Q: How can an antibody grip a mostly helical site where charged side chains lie among nonpolar ones, beside an exposed loop? The target is a DUF7673 family protein from Microbulbifer, and the binder is an antibody Fv.

Target sequence: MSSFSPIQSVDTLLTVANGYSGASAIAAQVLLSAWNSNDFTVPVAELALLDGDNDQHALNLITDKDPQNVIAHGEKKFRTLCVEWSHLETQRKGTV

Starting design: VH: EVQLVESGGGLVQPGGSLRLSCAASGFTLRLYLMHWVRQAPGKGLEWVASIFKFLSDTSYADSVKGRFTISADTSKNTAYLQMNSLRAEDTAVYYCARQDKRGLEYWGQGTLVTVSS VL: DIQMTQSPSSLSASVGDRVTITCRASQSVENRLAWYQQKPGKAPKLLIYSASNLQSGVPSRFSGSRSGTDFTLTISSLQPEDFATYYCQQYDDILLTFGQGTKVEIK

The two are predicted to dock like this:
Amino acid sequence: MSSFSPIQSVDTLLTVANGYSGASAIAAQVLLSAWNSNDFTVPVAELALLDGDNDQHALNLITDKDPQNVIAHGEKKFRTLCVEWSHLETQRKGTV
Amino acid sequence: EVQLVESGGGLVQPGGSLRLSCAASGFTLRLYLMHWVRQAPGKGLEWVASIFKFLSDTSYADSVKGRFTISADTSKNTAYLQMNSLRAEDTAVYYCARQDKRGLEYWGQGTLVTVSS
Amino acid sequence: DIQMTQSPSSLSASVGDRVTITCRASQSVENRLAWYQQKPGKAPKLLIYSASNLQSGVPSRFSGSRSGTDFTLTISSLQPEDFATYYCQQYDDILLTFGQGTKVEIK
Repeated sequence: MSSFSPIQSVDTLLTVANGYSGASAIAAQVLLSAWNSNDFTVPVAELALLDGDNDQHALNLITDKDPQNVIAHGEKKFRTLCVEWSHLETQRKGTV
Repeated sequence: EVQLVESGGGLVQPGGSLRLSCAASGFTLRLYLMHWVRQAPGKGLEWVASIFKFLSDTSYADSVKGRFTISADTSKNTAYLQMNSLRAEDTAVYYCARQDKRGLEYWGQGTLVTVSS
Repeated sequence: DIQMTQSPSSLSASVGDRVTITCRASQSVENRLAWYQQKPGKAPKLLIYSASNLQSGVPSRFSGSRSGTDFTLTISSLQPEDFATYYCQQYDDILLTFGQGTKVEIK
């Protein structure tokens, strides 16, 4: 099994999240949960819906023990992603 | 159903102040990037200000910096535009809009601000 | 700031005509370009998002395309309800910018 760098995984998942599919939403949840775990979560079973190596990229990011370089690498893109997908966590939790 | 309702427009003298409200329903306003966009009579659309309360981010067009303040009250699910030192060129219909991955998908119907002596 | 240069500023056309409106961004906005329709006294209505994706409920005669920083809105066969003003708008930056608008009038 190939090992991916956390930065490669961020860039790959950002490309997936740029789409409009269910996989895009899952990729966005993974990225946002790594960036801001207090406000975003990802259902573990949904990771299985990612195609190709994308499930491995998700796991690589989730298990990263020192995410600060990853967060700094993608900070502008994470803010854009947050704007585009911010409704996922609140809508799924049923916040009024 | 997502709805945005602006209010607070009216007639005001130059140098005066008004506060516009954008009441949101059908979604949690704090979680979305919200904009004020204005349109002077017979003119095009001009972006004015944005708030993303979730990240505590605000932004303003150069034409209004220092005079206008955008804010939001999460308990009332409402965004505000405080407009001070109003000028004749601020006369416009003011819209609030919600941005998502599809741009400005939802707009209010607008509120008219007229600045005239 | 990202400048959006839209042309033409107005055009006259007949029902059934193909209408093309263009918009150029001063720098890359990727695909985060939207097109809006506005009728007098109404709020703008989203037609096209992500440069080429048709919004739900919008007739298929509307289409959008991108070539680099050049974007095009096409109405394949103009209908009476399409006489309106059209705006492009980038949303790649938090500082939004609109094109100047194109008024489509009946000939």

A: It has to cover nonpolar surface while giving partners to the polar groups that lose their water. Structures and outcomes here are computed, not measured, with each change judged by how a model rates the predicted interface. Each mutant is built on and compared with the reference, the best design so far. Binder residues are marked heavy or light, and numbering is sequential along each chain.

Q: What does heavy Lys101Arg, in CDR-H3, do?

A: The modelled interaction gets stronger, and this mutant becomes the reference. Like lysine, arginine lies against target Tyr20, Glu84 and Trp85 and forms a salt bridge with Glu84. Lysine hydrogen-bonds to the target backbone at Ala17, Asn18 and Gly19, whereas arginine here reaches only Gly19, so the contacts do not explain the gain.

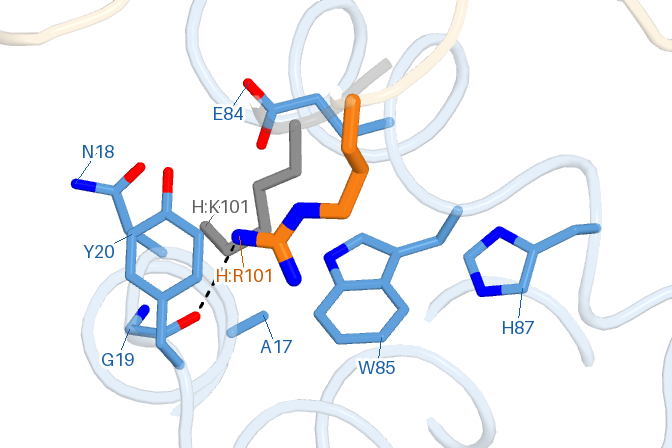
Heavy Lys101Arg, with the old side chain gray, the new one orange, and target residues including Gly19, Tyr20, Glu84 and Trp85 blue. In every panel, a dashed line is a polar contact in that particular model; only those that persist from model to model count as bonds in the text.

Q: And heavy Leu55Val with light Ile94Tyr?

A: That scores far below the reference. Beforehand, heavy Leu55 in CDR-H2 rests on target Trp35, Arg79 and Cys82, and light Ile94 in CDR-L3 also meets Arg79. The mutant cannot be placed reliably, so its contacts are unknown, and neither change can be singled out.

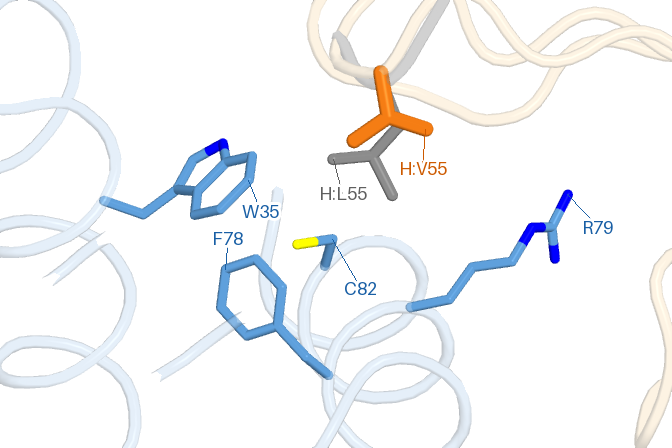
Heavy Leu55Val, overlaid on the earlier pose, near target Trp35, Phe78, Arg79 and Cys82.

Q: What about heavy Gly26Glu with heavy Asp57Pro?

A: The modelled interaction gets much weaker. Heavy Gly26 in CDR-H1 has no consistent target contact, while heavy Asp57 in CDR-H2 forms a salt bridge with target Arg79. Proline removes that charge, and both changes could distort their loops, but no dependable pose emerges to show this.

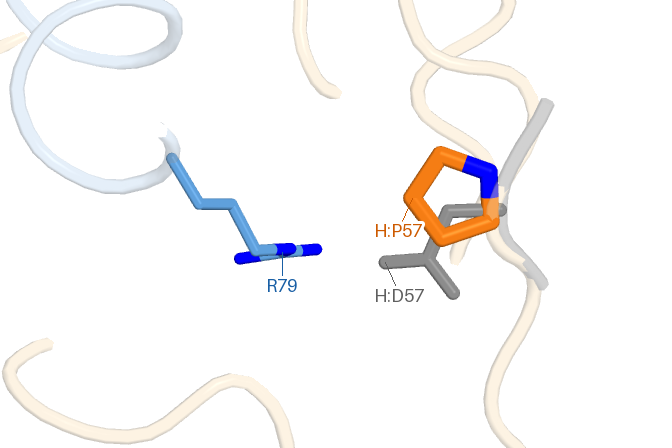
Heavy Asp57Pro, overlaid on the earlier pose, beside target Arg79.

Q: How does heavy Leu31Asn with light Asn53Arg fare?

A: It scores above the reference, and both changes stay. In CDR-H1, heavy Leu31 touches target Asp39 and Glu89, and its backbone bonds to Ser86. Asparagine keeps that bond, adds hydrogen bonds to target Glu89 and the Ser86 backbone, and fits against Ser86 and His87. Light Arg53 in CDR-L2 reaches target Tyr20, which its predecessor misses, and heavy Phe54 gains contact with target Ser86. An amide seems well suited to this polar patch, though either change could supply the gain.

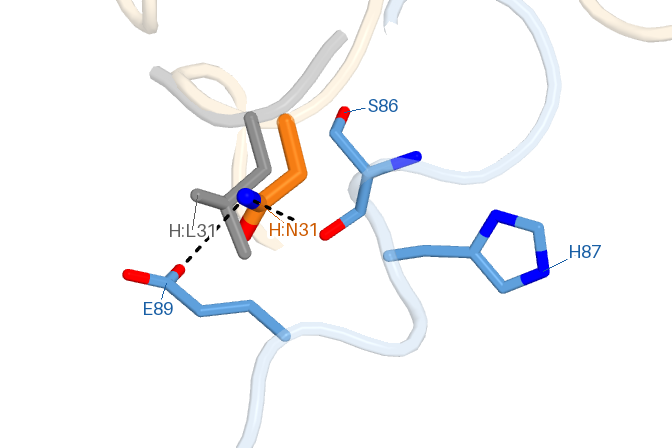
Heavy Leu31Asn, with the old binder overlaid on the new pose, near target Ser86, His87 and Glu89.

Q: What happens with heavy Asp57Glu plus heavy Arg101Lys?

A: The modelled interaction strengthens, making this the reference. The longer glutamate keeps the salt bridge to target Arg79 and also lies against it. The restored lysine bonds to the target backbone at Asn18 as well as Ala17 and Gly19, both of which arginine reaches in the preceding reference. Heavy Leu55 and light Ile94 gain contact with target Arg79, while heavy Phe54 leaves target Asp39 and heavy Leu55 leaves target Trp35. Since the changes come together, this does not show that lysine beats arginine.

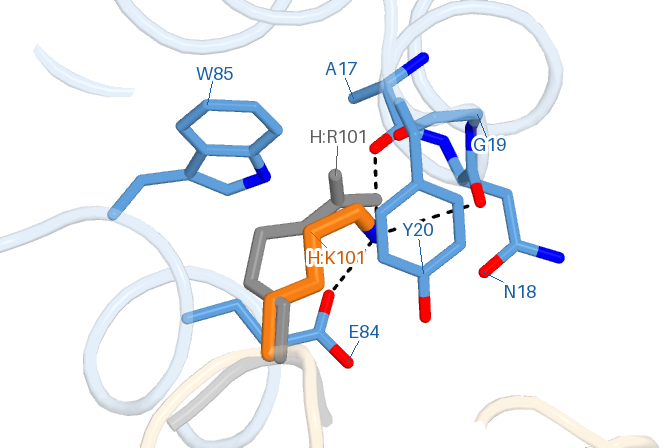
Heavy Arg101Lys among target Ala17, Asn18, Gly19, Tyr20, Glu84 and Trp85.

Q: And heavy Gln99Leu, in CDR-H3?

A: It scores below the reference. Either side chain only grazes target Val83, but heavy Leu55, heavy Glu57 and light Ile94 all lose their packing against target Arg79. The cost may therefore be indirect, through a shift in how the binder sits.

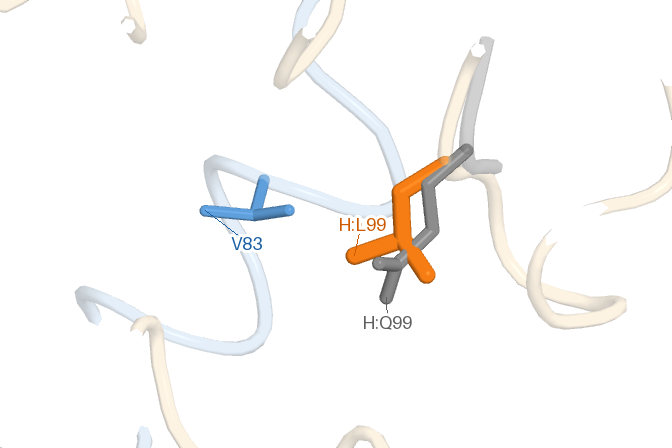
Heavy Gln99Leu beside target Val83.

Q: What comes of heavy Lys101Leu with light Tyr49Asn?

A: A much weaker modelled interaction. Leucine has no charged tip, and it loses the hydrogen bonds to the target loop and the bridge to Glu84, retaining only contact with Trp85. In the framework, light Tyr49 leans on target Tyr20, whereas asparagine makes no lasting contact. Both losses plausibly contribute.

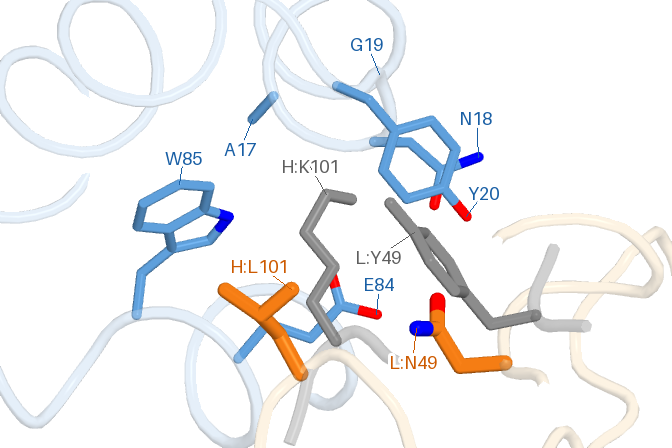
Heavy Lys101Leu and light Tyr49Asn near target Ala17 through Tyr20, Glu84 and Trp85.

Q: How about heavy Phe52Leu, in CDR-H2?

A: The modelled interaction weakens. The ring covers target Cys82 and Val83, while leucine merely brushes Ser86. Heavy Leu55 also loses target Arg79 and Cys82, and heavy Asn31 its packing with target Ser86. New contacts with target Asp39 and Thr80 apparently do not compensate.

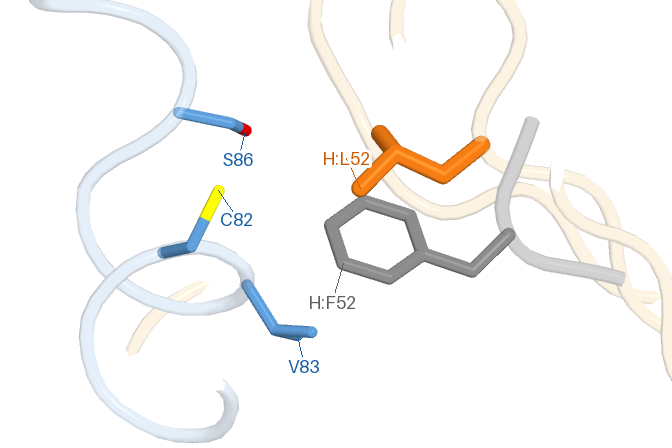
Heavy Phe52Leu near target Cys82, Val83 and Ser86.

Q: What does light Ile94Lys do?

A: It scores above the reference and is carried forward. Isoleucine sits against target Arg79, while lysine hardly reaches it and gains no salt bridge. Lysine may be more comfortable at a water-exposed edge, but the contacts leave the improvement unexplained.

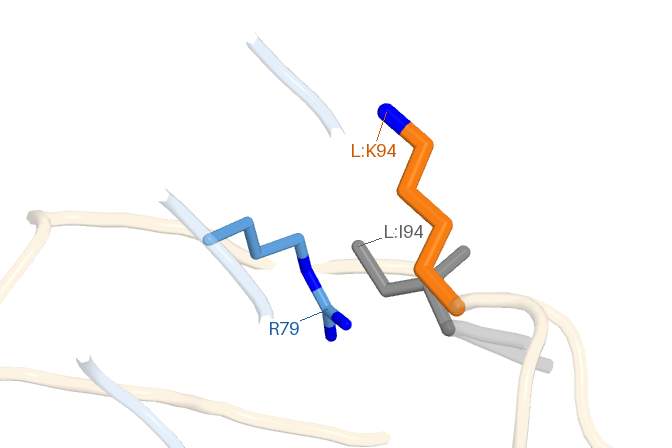
Light Ile94Lys beside target Arg79.

Q: And heavy Lys101Trp?

A: This mutant falls far below the reference. Tryptophan still touches target Tyr20 and Glu84, but the loop hydrogen bonds, salt bridge and Trp85 contact vanish, and light Tyr49 parts from target Tyr20. Bulk seems a poor substitute for the flexible, positively charged donor that lysine or arginine provides.

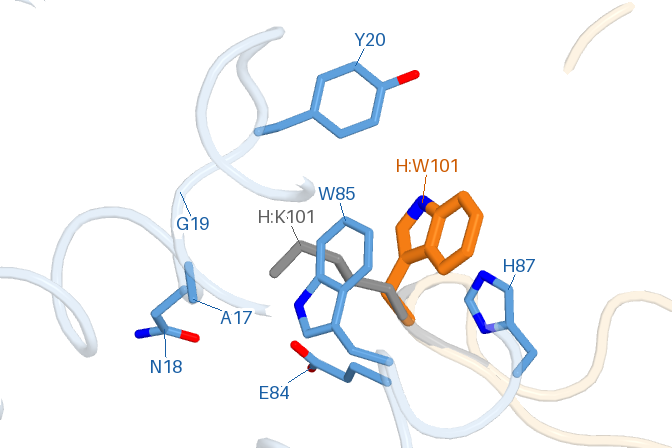
Heavy Lys101Trp near target Ala17 through Tyr20, Glu84, Trp85 and His87.

Q: What about light Asp92Trp, in CDR-L3?

A: The modelled interaction gets weaker. Aspartate forms a salt bridge with target Lys76, whereas tryptophan only skims Thr80, and heavy Phe54 loses target Trp35. The large ring probably buries too little to repay the lost charge pair.

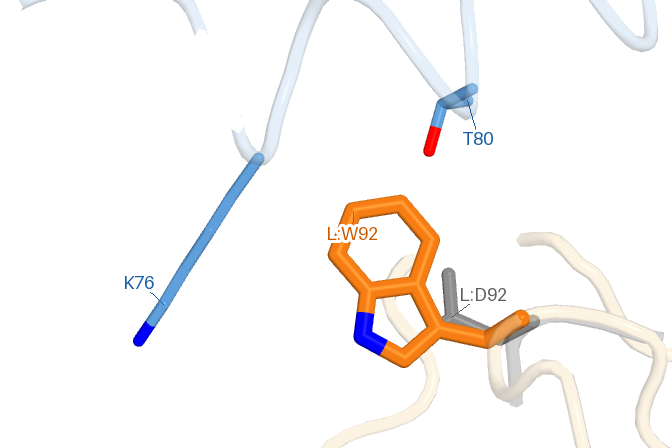
Light Asp92Trp near target Lys76 and Thr80.

Q: How does heavy Leu33Phe, in CDR-H1, fare?

A: It scores far below the reference. Leucine rests against target Val83, and with phenylalanine the complex has no trustworthy pose. The ring may be too large for that space, although this is only an inference.

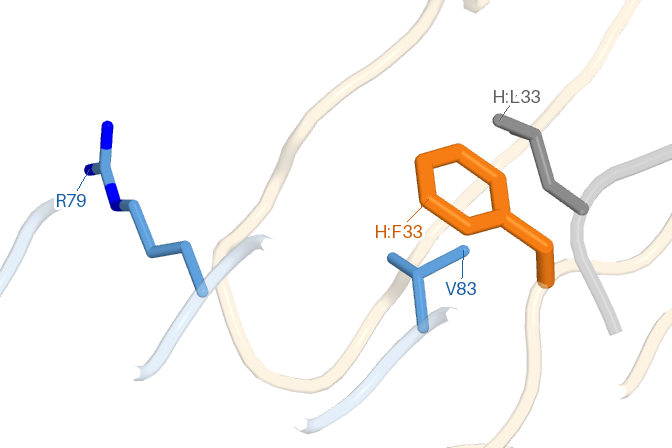
Heavy Leu33Phe near target Arg79 and Val83.

Q: What happens with heavy Leu55Val and light Arg53Met?

A: The modelled interaction becomes far weaker. The shorter valine loses leucine's hold on target Arg79 and Cys82, and methionine loses arginine's on Tyr20. Heavy Phe54 also leaves target Trp35, and the bridge from light Asp92 to target Lys76 breaks. Both mutants carrying heavy Val55 do badly, which casts suspicion on it, but neither isolates it.

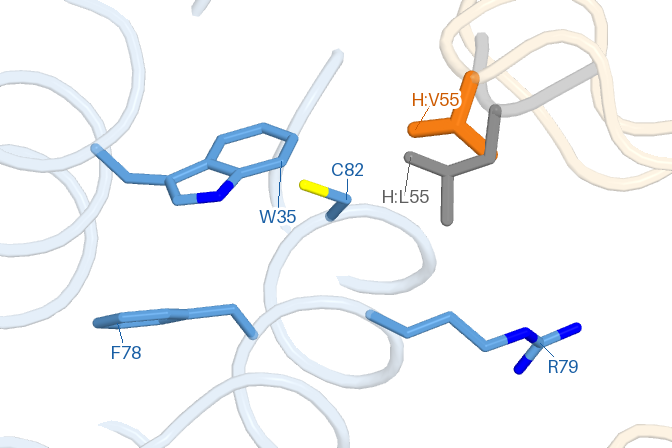
Heavy Leu55Val near target Trp35, Phe78, Arg79 and Cys82.

Q: And heavy Asn31Ser with light Tyr49Glu?

A: That pair scores far below the reference. Serine keeps its backbone bond to target Ser86 and contact with His87, but lacks asparagine's bonds to Glu89 and the Ser86 backbone. Light Glu49 trades ring packing for a hydrogen bond to target Tyr20, which also loses its backbone bond from heavy Lys101 and its packing with light Ser50. Either site could account for the drop.

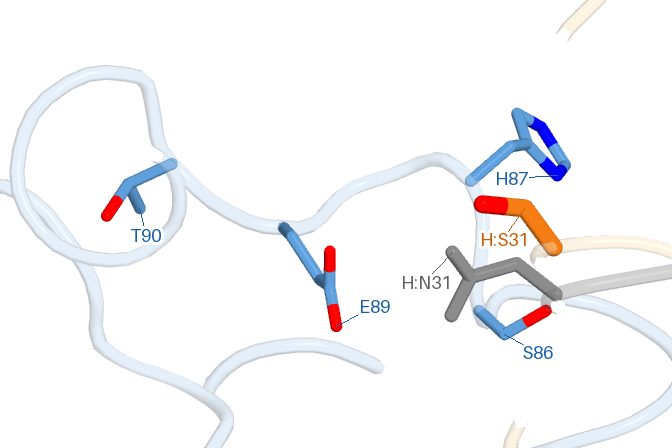
Heavy Asn31Ser near target Ser86, His87, Glu89 and Thr90.

Q: What does heavy Phe52Met do?

A: It weakens the modelled interaction. Methionine keeps target Val83 but loses Cys82. Heavy Phe54 swaps target Trp35 for Asp39, heavy Leu55 leaves target Arg79, and light Asp92 loses its salt bridge. Together with the leucine result, this suggests that the ring's shape matters beyond being nonpolar.

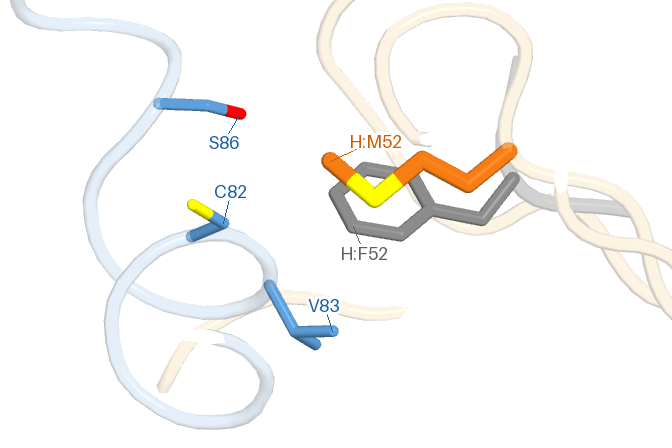
Heavy Phe52Met near target Cys82, Val83 and Ser86.

Q: Which design comes out best overall?

A: The one carrying heavy Leu31Asn, heavy Asp57Glu, light Asn53Arg and light Ile94Lys, with heavy position 101 back at lysine. It scores far above the start, and its interface is predicted with confidence, though real binding is unknown.

Final design: VH: EVQLVESGGGLVQPGGSLRLSCAASGFTLRNYLMHWVRQAPGKGLEWVASIFKFLSETSYADSVKGRFTISADTSKNTAYLQMNSLRAEDTAVYYCARQDKRGLEYWGQGTLVTVSS VL: DIQMTQSPSSLSASVGDRVTITCRASQSVENRLAWYQQKPGKAPKLLIYSASRLQSGVPSRFSGSRSGTDFTLTISSLQPEDFATYYCQQYDDKLLTFGQGTKVEIK

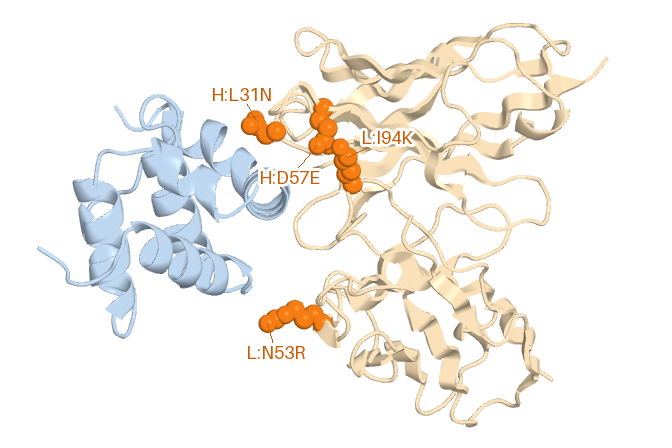
The whole final complex, with the target pale blue, the binder pale orange, and side chains that differ from the start as orange spheres.

Q: So what does this target want from a binder?

A: The predictions favor lysine or arginine at heavy 101, pairing with target Glu84 and donating hydrogen bonds to the backbone around Gly19. Over target Cys82 and Val83 they favor closely fitted nonpolar groups: a ring at heavy 52, leucine at heavy 33 and probably at heavy 55, with heavy Phe54 reaching target Trp35 and Phe40.

Around these, the best model matches charges, with heavy Glu57 at target Arg79, light Asp92 at target Lys76, light Arg32 at target Glu84 and heavy Arg30 at target Glu89. Heavy Asn31 bonds to target Ser86 and Glu89, and light Tyr49 and Arg53 flank target Tyr20, though only paired changes support those choices. Lysine is preferred to isoleucine at light 94 for no evident reason.

The predictions argue against removing the charge at heavy 101 or light 92, putting a ring at heavy 33, giving up the ring at heavy 52, or placing leucine at heavy 99. Extra nonpolar bulk appears to be no replacement for a close fit and paired polar groups.